Designing a nanobody against a Streptomyces integron gene cassette protein

The target is an integron gene cassette protein from Streptomyces: MATYLALFDDSSTPCRIEPSALTPVLQDIWADTVIDPTIRSEARGFTWSFQTSCGSAETYLHTDGTCLYIDAALTDAAQIACIFRDCVPGSIEVIFCDQGYNFDLVITPDTTPAELIGKADALP

The starting nanobody, numbered sequentially along its chain, is: EVQLVESGGGLVQPGGSLTLSCAASGFTFSSAYMAWYRQAPGKKRELVAGIFFNGYTSYDDSVKGRFTISRDNAKNSVYLQMNSLRAEDTAVYYCARGDFGGNGPPRFVWGQGTLVTVSS

Folding the sequences together gives this model.
């Protein structure tokens, strides 16, 4: 079950992120990244699993390529969300939120993981 | 203008079932986060279930396995199937639409609410 989401709306500007855009970046940062390409649901179209200093992390891409589900600590989730942002054209707004939708934050091309963490921690 | 109209509330016995509906207009429904919240007398409004535009769902622990949220983008509608109802489910249920990009706590637009009473 994902803790956070990074997502965008493709209704105005068609855009679909493929796993190939994410896989090399994730493997470069977390060399132990395990890939599961099996479509297990609409939400689990492609899955990456790896270990961070914060513990086990898992992220998976919706089959429509518009939403990355992130099951990780906020520190890692913010980094993963910024990686996703970098794959999406700058003209498309990317949102970082939690699974319960207690907040949403815009990720700009210039947004850093530290900024994202700081904004998320400042929210009630 | 954004409008959310709930229906389907009523009186039901414990263990019974009810389906709530929310008809939405005035915004791009297919891109919105939609949710059901409830408010019992003397309590704060609390999340029951939410559904993102891509079909991802989340549930309050108290309703997991009993309630199912769904959406029909062609009809601009969101639903809450409530099974195995209990007295503590008694509340006014509100449809809510979340607007992305607020850079903070979500700003919800609320419907008028529909009353669900679970009583023998």
């Amino acid at each position: 079950m994902a803790t956070y989401l990074a997502l965008f709306d493709d209704s105005s500007t068609p855009c679909r992120i493929e796993p190939s855009a994410l896989t090399p970046v994730l493997q470069d940062i977390w060399a132990d990244t395990v890939i599961d390409p099996t479509i297990r649901s609409e939400a689990r179209g492609f899955t990456w699993s790896f270990q961070t200093s914060c513990g086990s992390a898992e992220t998976y891409l919706h089959t429509d390529g518009t939403c990355l589900y992130i099951d990780a600590a906020l520190t890692d989730a913010a980094q993963i969300a910024c990686i996703f942002r970098d794959c999406v054209p700058g003209s498309i707004e990317v949102i970082f939120c939690d699974q319960g939708y207690n907040f949403d934050l815009v990720i700009t091309p210039d947004t850093t993981p530290a900024e994202l963490i700081g904004k998320a921690d400042a929210l009630p | 203008e954004v409008q959310l109209v709930e229906s389907g509330g009523g009186l039901v016995q414990p263990g019974g079932s009810l389906t709530l509906s929310c008809a939405a207009s005035g915004f791009t429904f297919s891109s919105a986060y939609m949710a059901w919240y409830r408010q019992a007398p003397g309590k704060k409004r609390e999340l029951v279930a939410g559904i993102f535009f891509n079909g991802y769902t989340s549930y309050d622990d108290s309703v997991k396995g009993r309630f199912t949220i769904s959406r029909d983008n062609a009809k601009n509608s969101v639903y809450l199937q409530m099974n195995s109802l209990r007295a503590e489910d008694t509340a006014v249920y509100y449809c809510a639409r979340g607007d992305f990009g607020g850079n903070g706590p979500p700003r919800f637009v609320w419907g008028q609410g529909t009353l669900v009473t679970v009583s023998s």

All structures and binding outcomes described here are computed predictions, not measurements.

What does F52P+F53H do in CDR2? The candidate ranks lower than the starting design, our first reference. The binder's Phe52 lies against target Leu5, Cys97, Gln99 and Tyr101, and its Phe53 against target Leu7 and Phe8. The candidate cannot be placed reliably, so lost hydrophobic coverage is only a likely explanation.

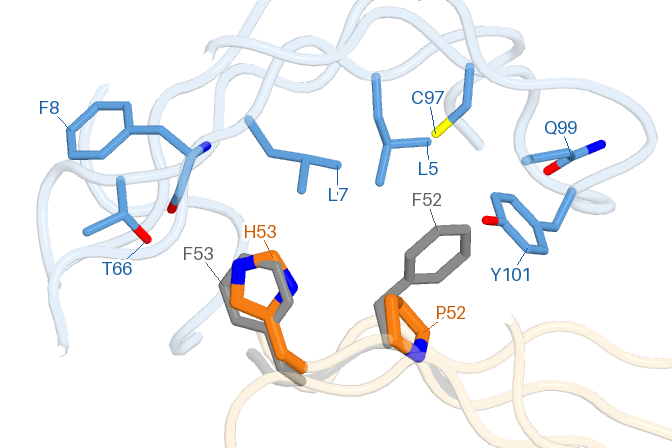
F52P+F53H on the earlier pose, with old side chains gray, new ones orange, and target residues including Leu5, Leu7 and Tyr101 blue. These views use one predicted model apiece and draw its polar contacts as dashes; the text goes by what most predictions agree on, which may be fewer bonds.

How does G101N+N103A fare in CDR3? Computed binding goes down. Both original residues hydrogen-bond through their backbones to target Asp104, and the binder's Asn103 also bonds to the backbone of target Val106. Alanine has no side-chain hydrogen bonds to offer and asparagine is less flexible than glycine, but no dependable structure shows which matters.

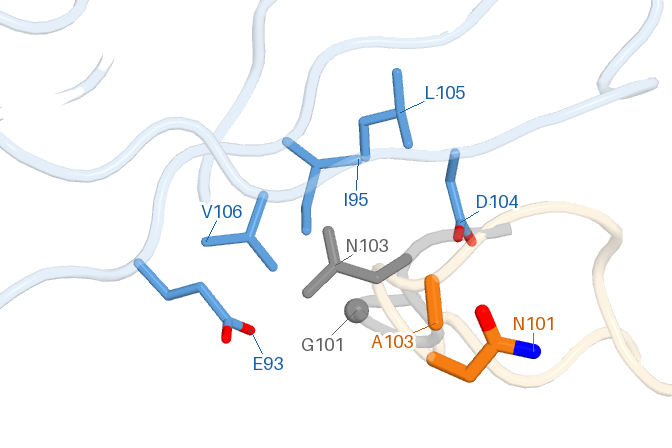
G101N+N103A near target Asp104, Leu105 and Val106.

What about F100A+N103E in the same loop? This candidate ranks worse, and its placement is uncertain. Alanine removes the ring that rests on target Ile95, Tyr101 and Asp104, while glutamate brings a negative charge near that aspartate. Either could contribute.

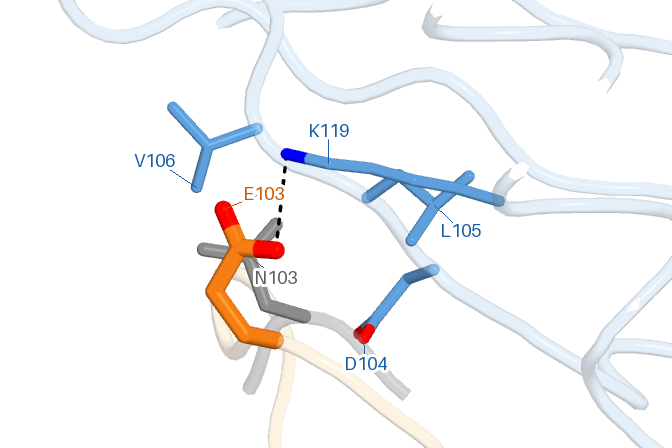
N103E with target Asp104, Val106 and Lys119.

What happens with Y56I+F100R+P106V, spanning CDR2 and CDR3? Computed binding goes up sharply, and this becomes the reference. The binder's Tyr56 touches target Leu5, Tyr69 and Gln99, whereas isoleucine settles against target Leu7, His62, Cys67 and Tyr69. The binder's Arg100 exchanges aromatic packing for salt bridges to target Glu93 and Asp104. Its Val106, which has the backbone NH that proline lacks, bonds to the backbone of target Asn102 and adds contact with target Phe103. Elsewhere, binder Asn54 gains a bond to target Phe8, while binder Ser31 loses one to target Asp9. All three substitutions make chemical sense, but none can be credited alone.

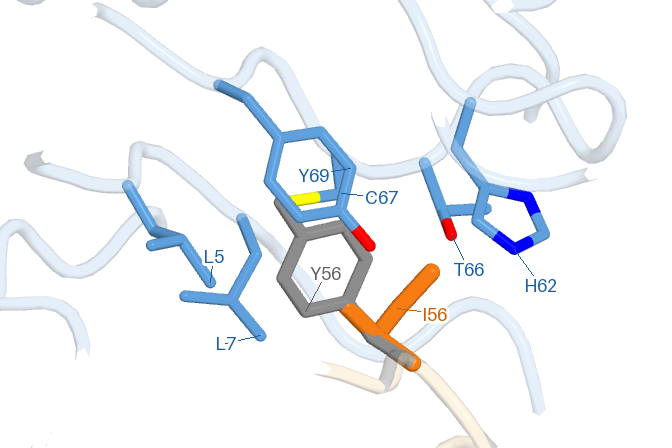
Y56I, with the old binder laid onto the new pose, among target Leu7, His62, Cys67 and Tyr69.

Where does F53N+N103L lead from here? It ranks far lower, with no trustworthy bound structure. In the reference, binder Phe53 touches target Asp9 and Ile95, and binder Asn103 bonds to the backbone of target Val106. Making a hydrophobic position polar and a polar one hydrophobic may spoil both interactions.

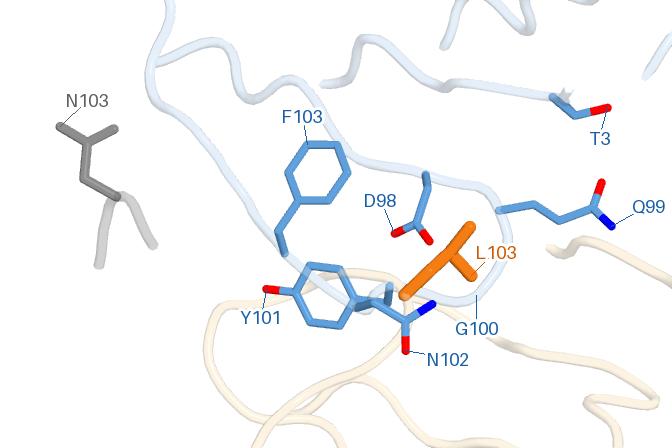
N103L laid onto the earlier pose, with target Tyr101, Asn102 and Phe103.

How do two charge changes in CDR3, G102R+R107E, compare? The predicted effect is positive, and both enter the reference. The binder's Gly102 makes a backbone hydrogen bond to target Asp104, while arginine instead forms a salt bridge with target Glu93. That suits this acidic patch, although binder position 107, with no lasting target contact before or after, could contribute indirectly.

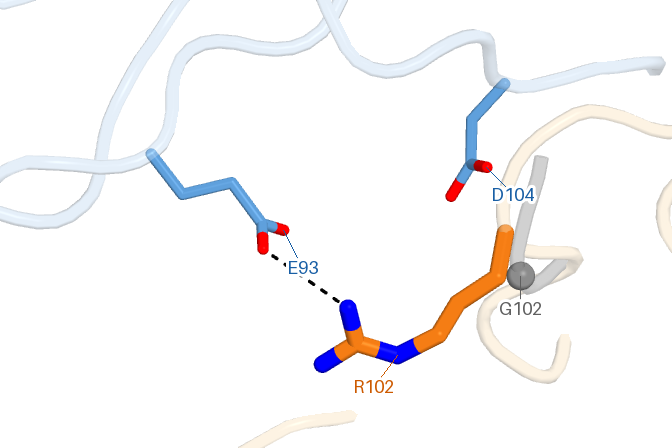
G102R beside target Glu93 and Asp104.

What follows from Y33L+N54Q, in CDR1 and CDR2? The candidate is far inferior by the score. Leucine still touches target Tyr101, and glutamine still bonds to the backbone of target Phe8. Nearby, however, binder Phe52 loses target Leu5 and Cys97, and binder Ser58 stops packing against target Gln99. These losses may outweigh the new contacts that appear elsewhere.

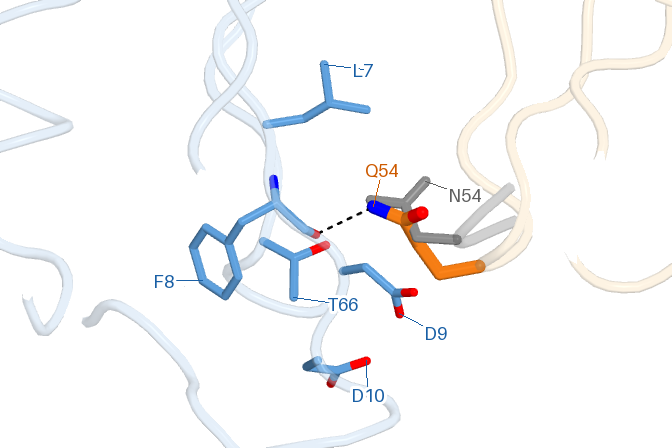
N54Q near target Leu7, Phe8 and Asp9.

And F52S+N103E, in CDR2 and CDR3? Computed binding goes down steeply. Serine keeps target Tyr101 but gives up the ring's contacts with target Leu5, Leu7 and Cys97. Glutamate retains the bond to target Val106 and gains a salt bridge to target Lys119, yet loses the backbone pairing with target Asp104. The binder's Arg102 also loses its salt bridge. One new charge pair apparently cannot repay all this.

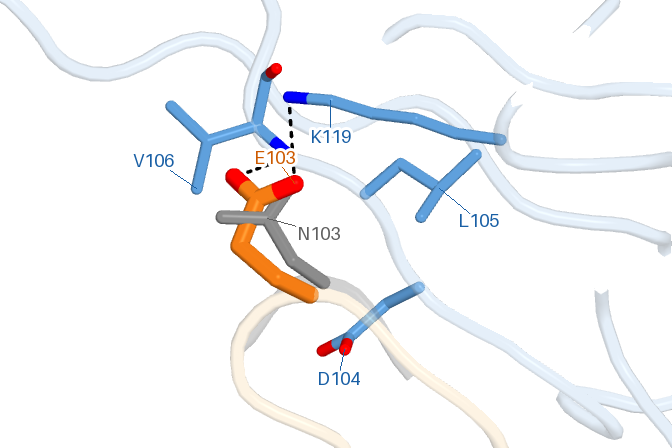
N103E alongside target Leu105, Val106 and Lys119.

What if two positions are revisited with I56Y+R100L? The candidate ranks much worse. Tyrosine gains hydrogen bonds to target Asp64 and Thr66 but leaves target Tyr69. Leucine rests on target Ile95 and Tyr101, and the salt bridges from binder positions 100 and 102 all disappear. Leaving the target's acids without partners is a plausible cost.

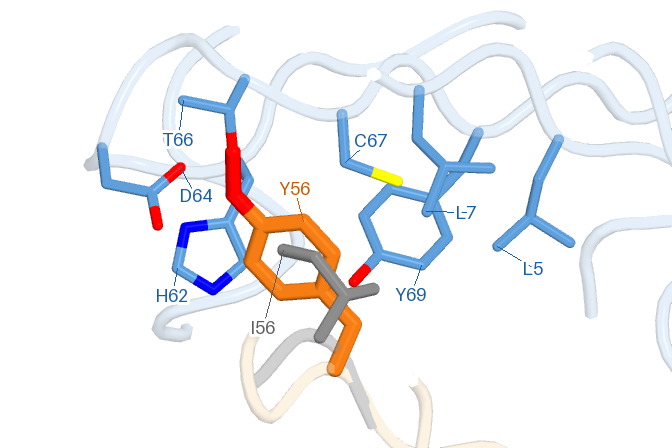
I56Y among target His62, Asp64, Thr66 and Tyr69.

How does the CDR3 pair D99Y+F108M do? It ranks about level, so the reference stays. Binder position 99 only grazes target Tyr101 as either residue, and methionine leans on that tyrosine as phenylalanine does. Similar contacts fit the similar result.

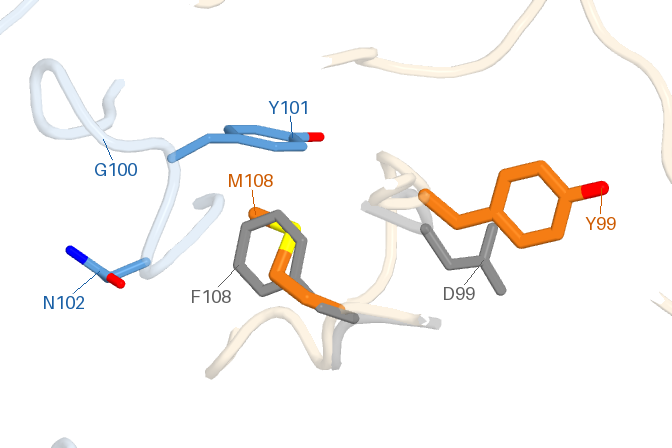
D99Y+F108M near target Gly100, Tyr101 and Asn102.

What is the effect of R100F+F108L, also in CDR3? The predicted effect is negative. Phenylalanine meets target Ile95 and Tyr101 but forfeits the salt bridges to target Glu93 and Asp104, and leucine hardly reaches target Tyr101. Both losses may count, despite a new bond from binder Tyr37 to the backbone of target Gly100.

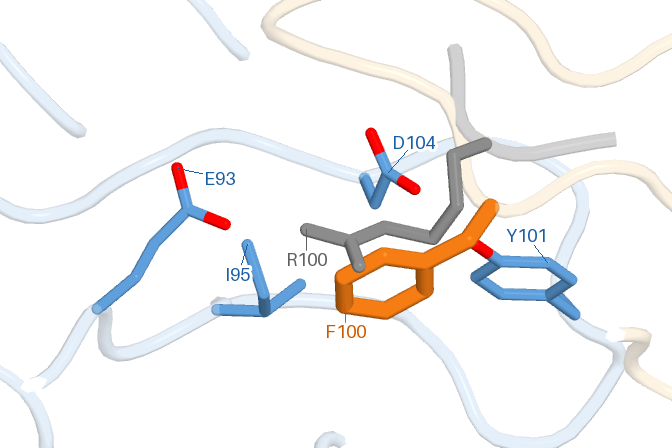
R100F with target Glu93, Ile95, Tyr101 and Asp104.

Where does I56P+G104Y, in CDR2 and CDR3, stand? It ranks lower. Proline keeps target His62 and Cys67 but loses target Tyr69. The binder's Gly104 pairs backbone to backbone with target Asp104, whereas tyrosine merely brushes target Phe103, Asp104 and Leu123. Glycine may permit a close approach that a side chain prevents.

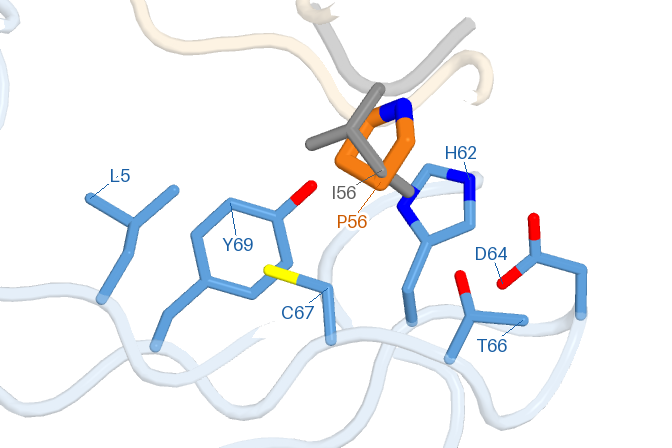
I56P beside target His62, Cys67 and Tyr69.

What comes of S58D+G104I in the same two loops? The predicted effect is strongly negative. Aspartate still touches and hydrogen-bonds to target Gln99, though no longer to its backbone as serine does. Isoleucine loses the backbone pairing with target Asp104, which again suggests that this spot suits glycine.

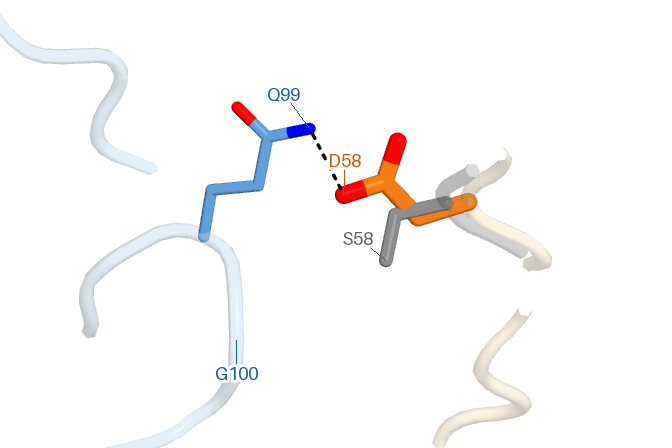
S58D next to target Gln99 and Gly100.

How about Y33I+G98D, in CDR1 and CDR3? Computed binding goes down by a wide margin. In the reference, binder Tyr33 lies against target Tyr101, which binder Gly98 just skims. Removing a ring and adding a charge there could be unfavorable, but the candidate's position is too uncertain to tell.

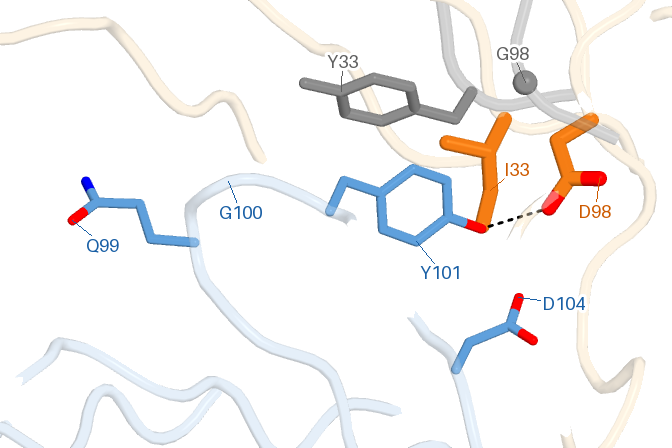
Y33I+G98D around target Gln99, Gly100 and Tyr101.

What does Y33L+G104A bring? It ranks far worse. Leucine preserves contact with target Tyr101, though binder Ser58 again loses its packing on target Gln99. Even alanine's small methyl group comes with loss of the backbone pairing to target Asp104. How the cost divides between the substitutions is unresolved.

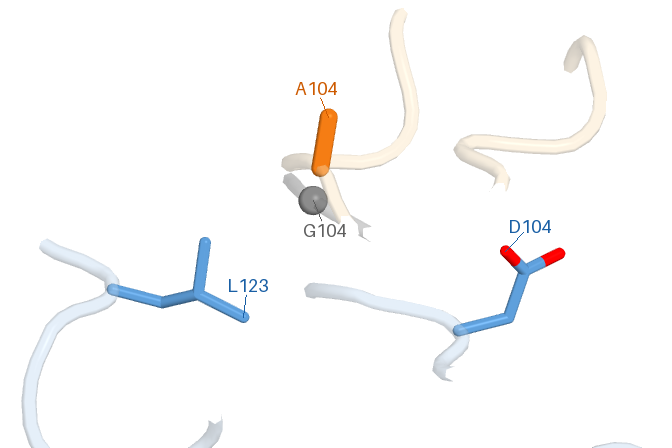
G104A with target Asp104 and Leu123.

How does CDR3 respond to R100Y+G101N+G104H? The candidate is inferior by the score. Tyrosine trades the salt bridges for contact with target Ile95, while asparagine, like the glycine it replaces, makes little contact. Histidine lies against target Phe103, Leu105 and Leu123 but lacks the backbone pairing, and binder Asn103 lets go of target Val106. Added packing seems a poor replacement for these polar links.

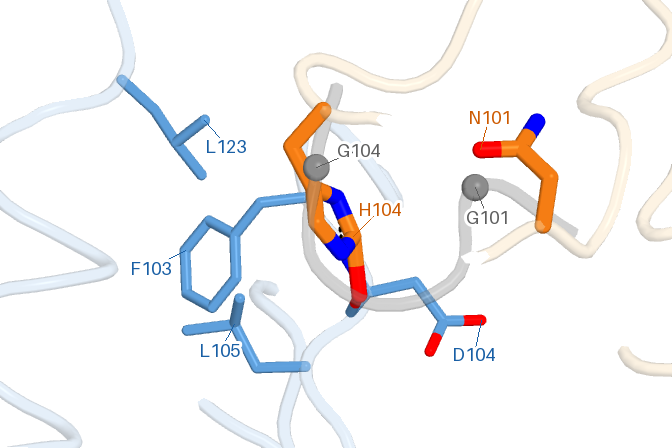
G101N+G104H near target Phe103, Asp104, Leu105 and Leu123.

What happens with A32S+F108H, in CDR1 and CDR3? The candidate ranks higher and becomes the reference. Where phenylalanine simply rests on target Tyr101, histidine hydrogen-bonds to the backbones of target Gly100 and Tyr101 and touches target Asn102. Binder Tyr33 gains a bond to the backbone of target Gln99, and binder Asp61 reaches target Met1, although binder Arg102 loses its salt bridge. Binder position 32 has no persistent contact either way, so the histidine offers the more direct explanation, but an indirect effect of serine remains possible.

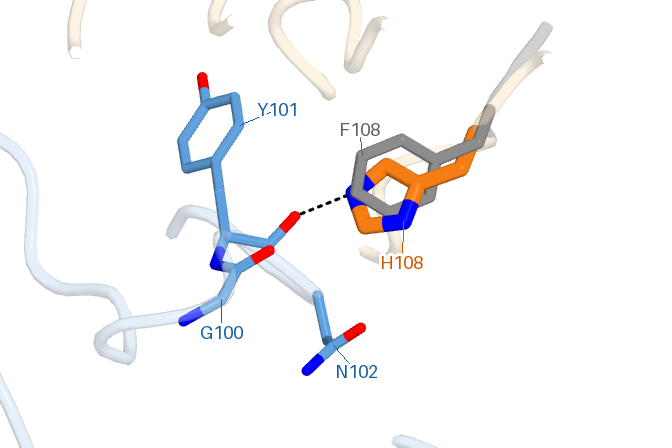
F108H beside target Gly100, Tyr101 and Asn102.

This last candidate is the best overall. It carries A32S+Y56I+F100R+G102R+P106V+R107E+F108H, ranks far higher than the start, and has a confidently predicted interface. Its sequence is: EVQLVESGGGLVQPGGSLTLSCAASGFTFSSSYMAWYRQAPGKKRELVAGIFFNGITSYDDSVKGRFTISRDNAKNSVYLQMNSLRAEDTAVYYCARGDRGRNGPVEHVWGQGTLVTVSS

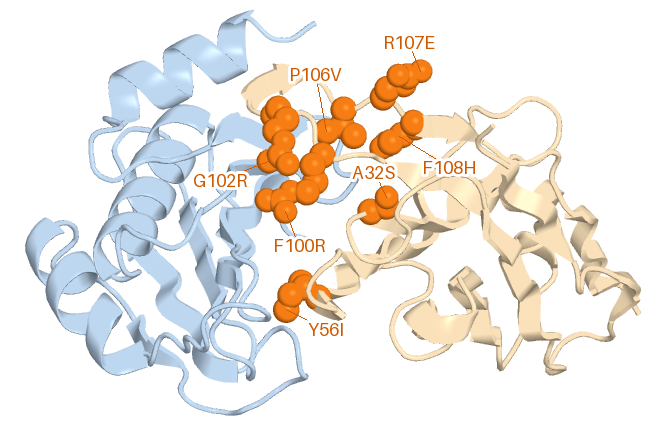
The whole final complex, with the target pale blue, the binder pale orange, and side chains that differ from the start as orange spheres.

So what does this target want from a binder? In CDR2, the predictions favor hydrophobic side chains: Phe52 and Phe53 over target Leu5, Leu7, Ile95 and Cys97, and Ile56 against target His62, Cys67 and Tyr69. Beside them, the binder's small polar Asn54 and Ser58 bond to the target's backbone. Around target Tyr101, the favored binder residues are Tyr33 and His108, rings that can also hydrogen-bond.

In CDR3, the predictions favor positive charge facing target Glu93 and Asp104, most consistently from binder Arg100, since the salt bridge from binder Arg102 comes and goes. They also favor backbone pairing, with binder Asn103 and Gly104 meeting target Asp104, and binder Val106 meeting target Asn102. Between these, binder Pro105 rests on target Leu123 and Pro124.

The predictions argue against removing the binder's rings at 33, 52 and 53, replacing its Arg100 with an uncharged residue, exchanging its Asn103, or adding a side chain at its position 104. Because every candidate combines substitutions, these preferences are inferred from recurring patterns and modelled contacts.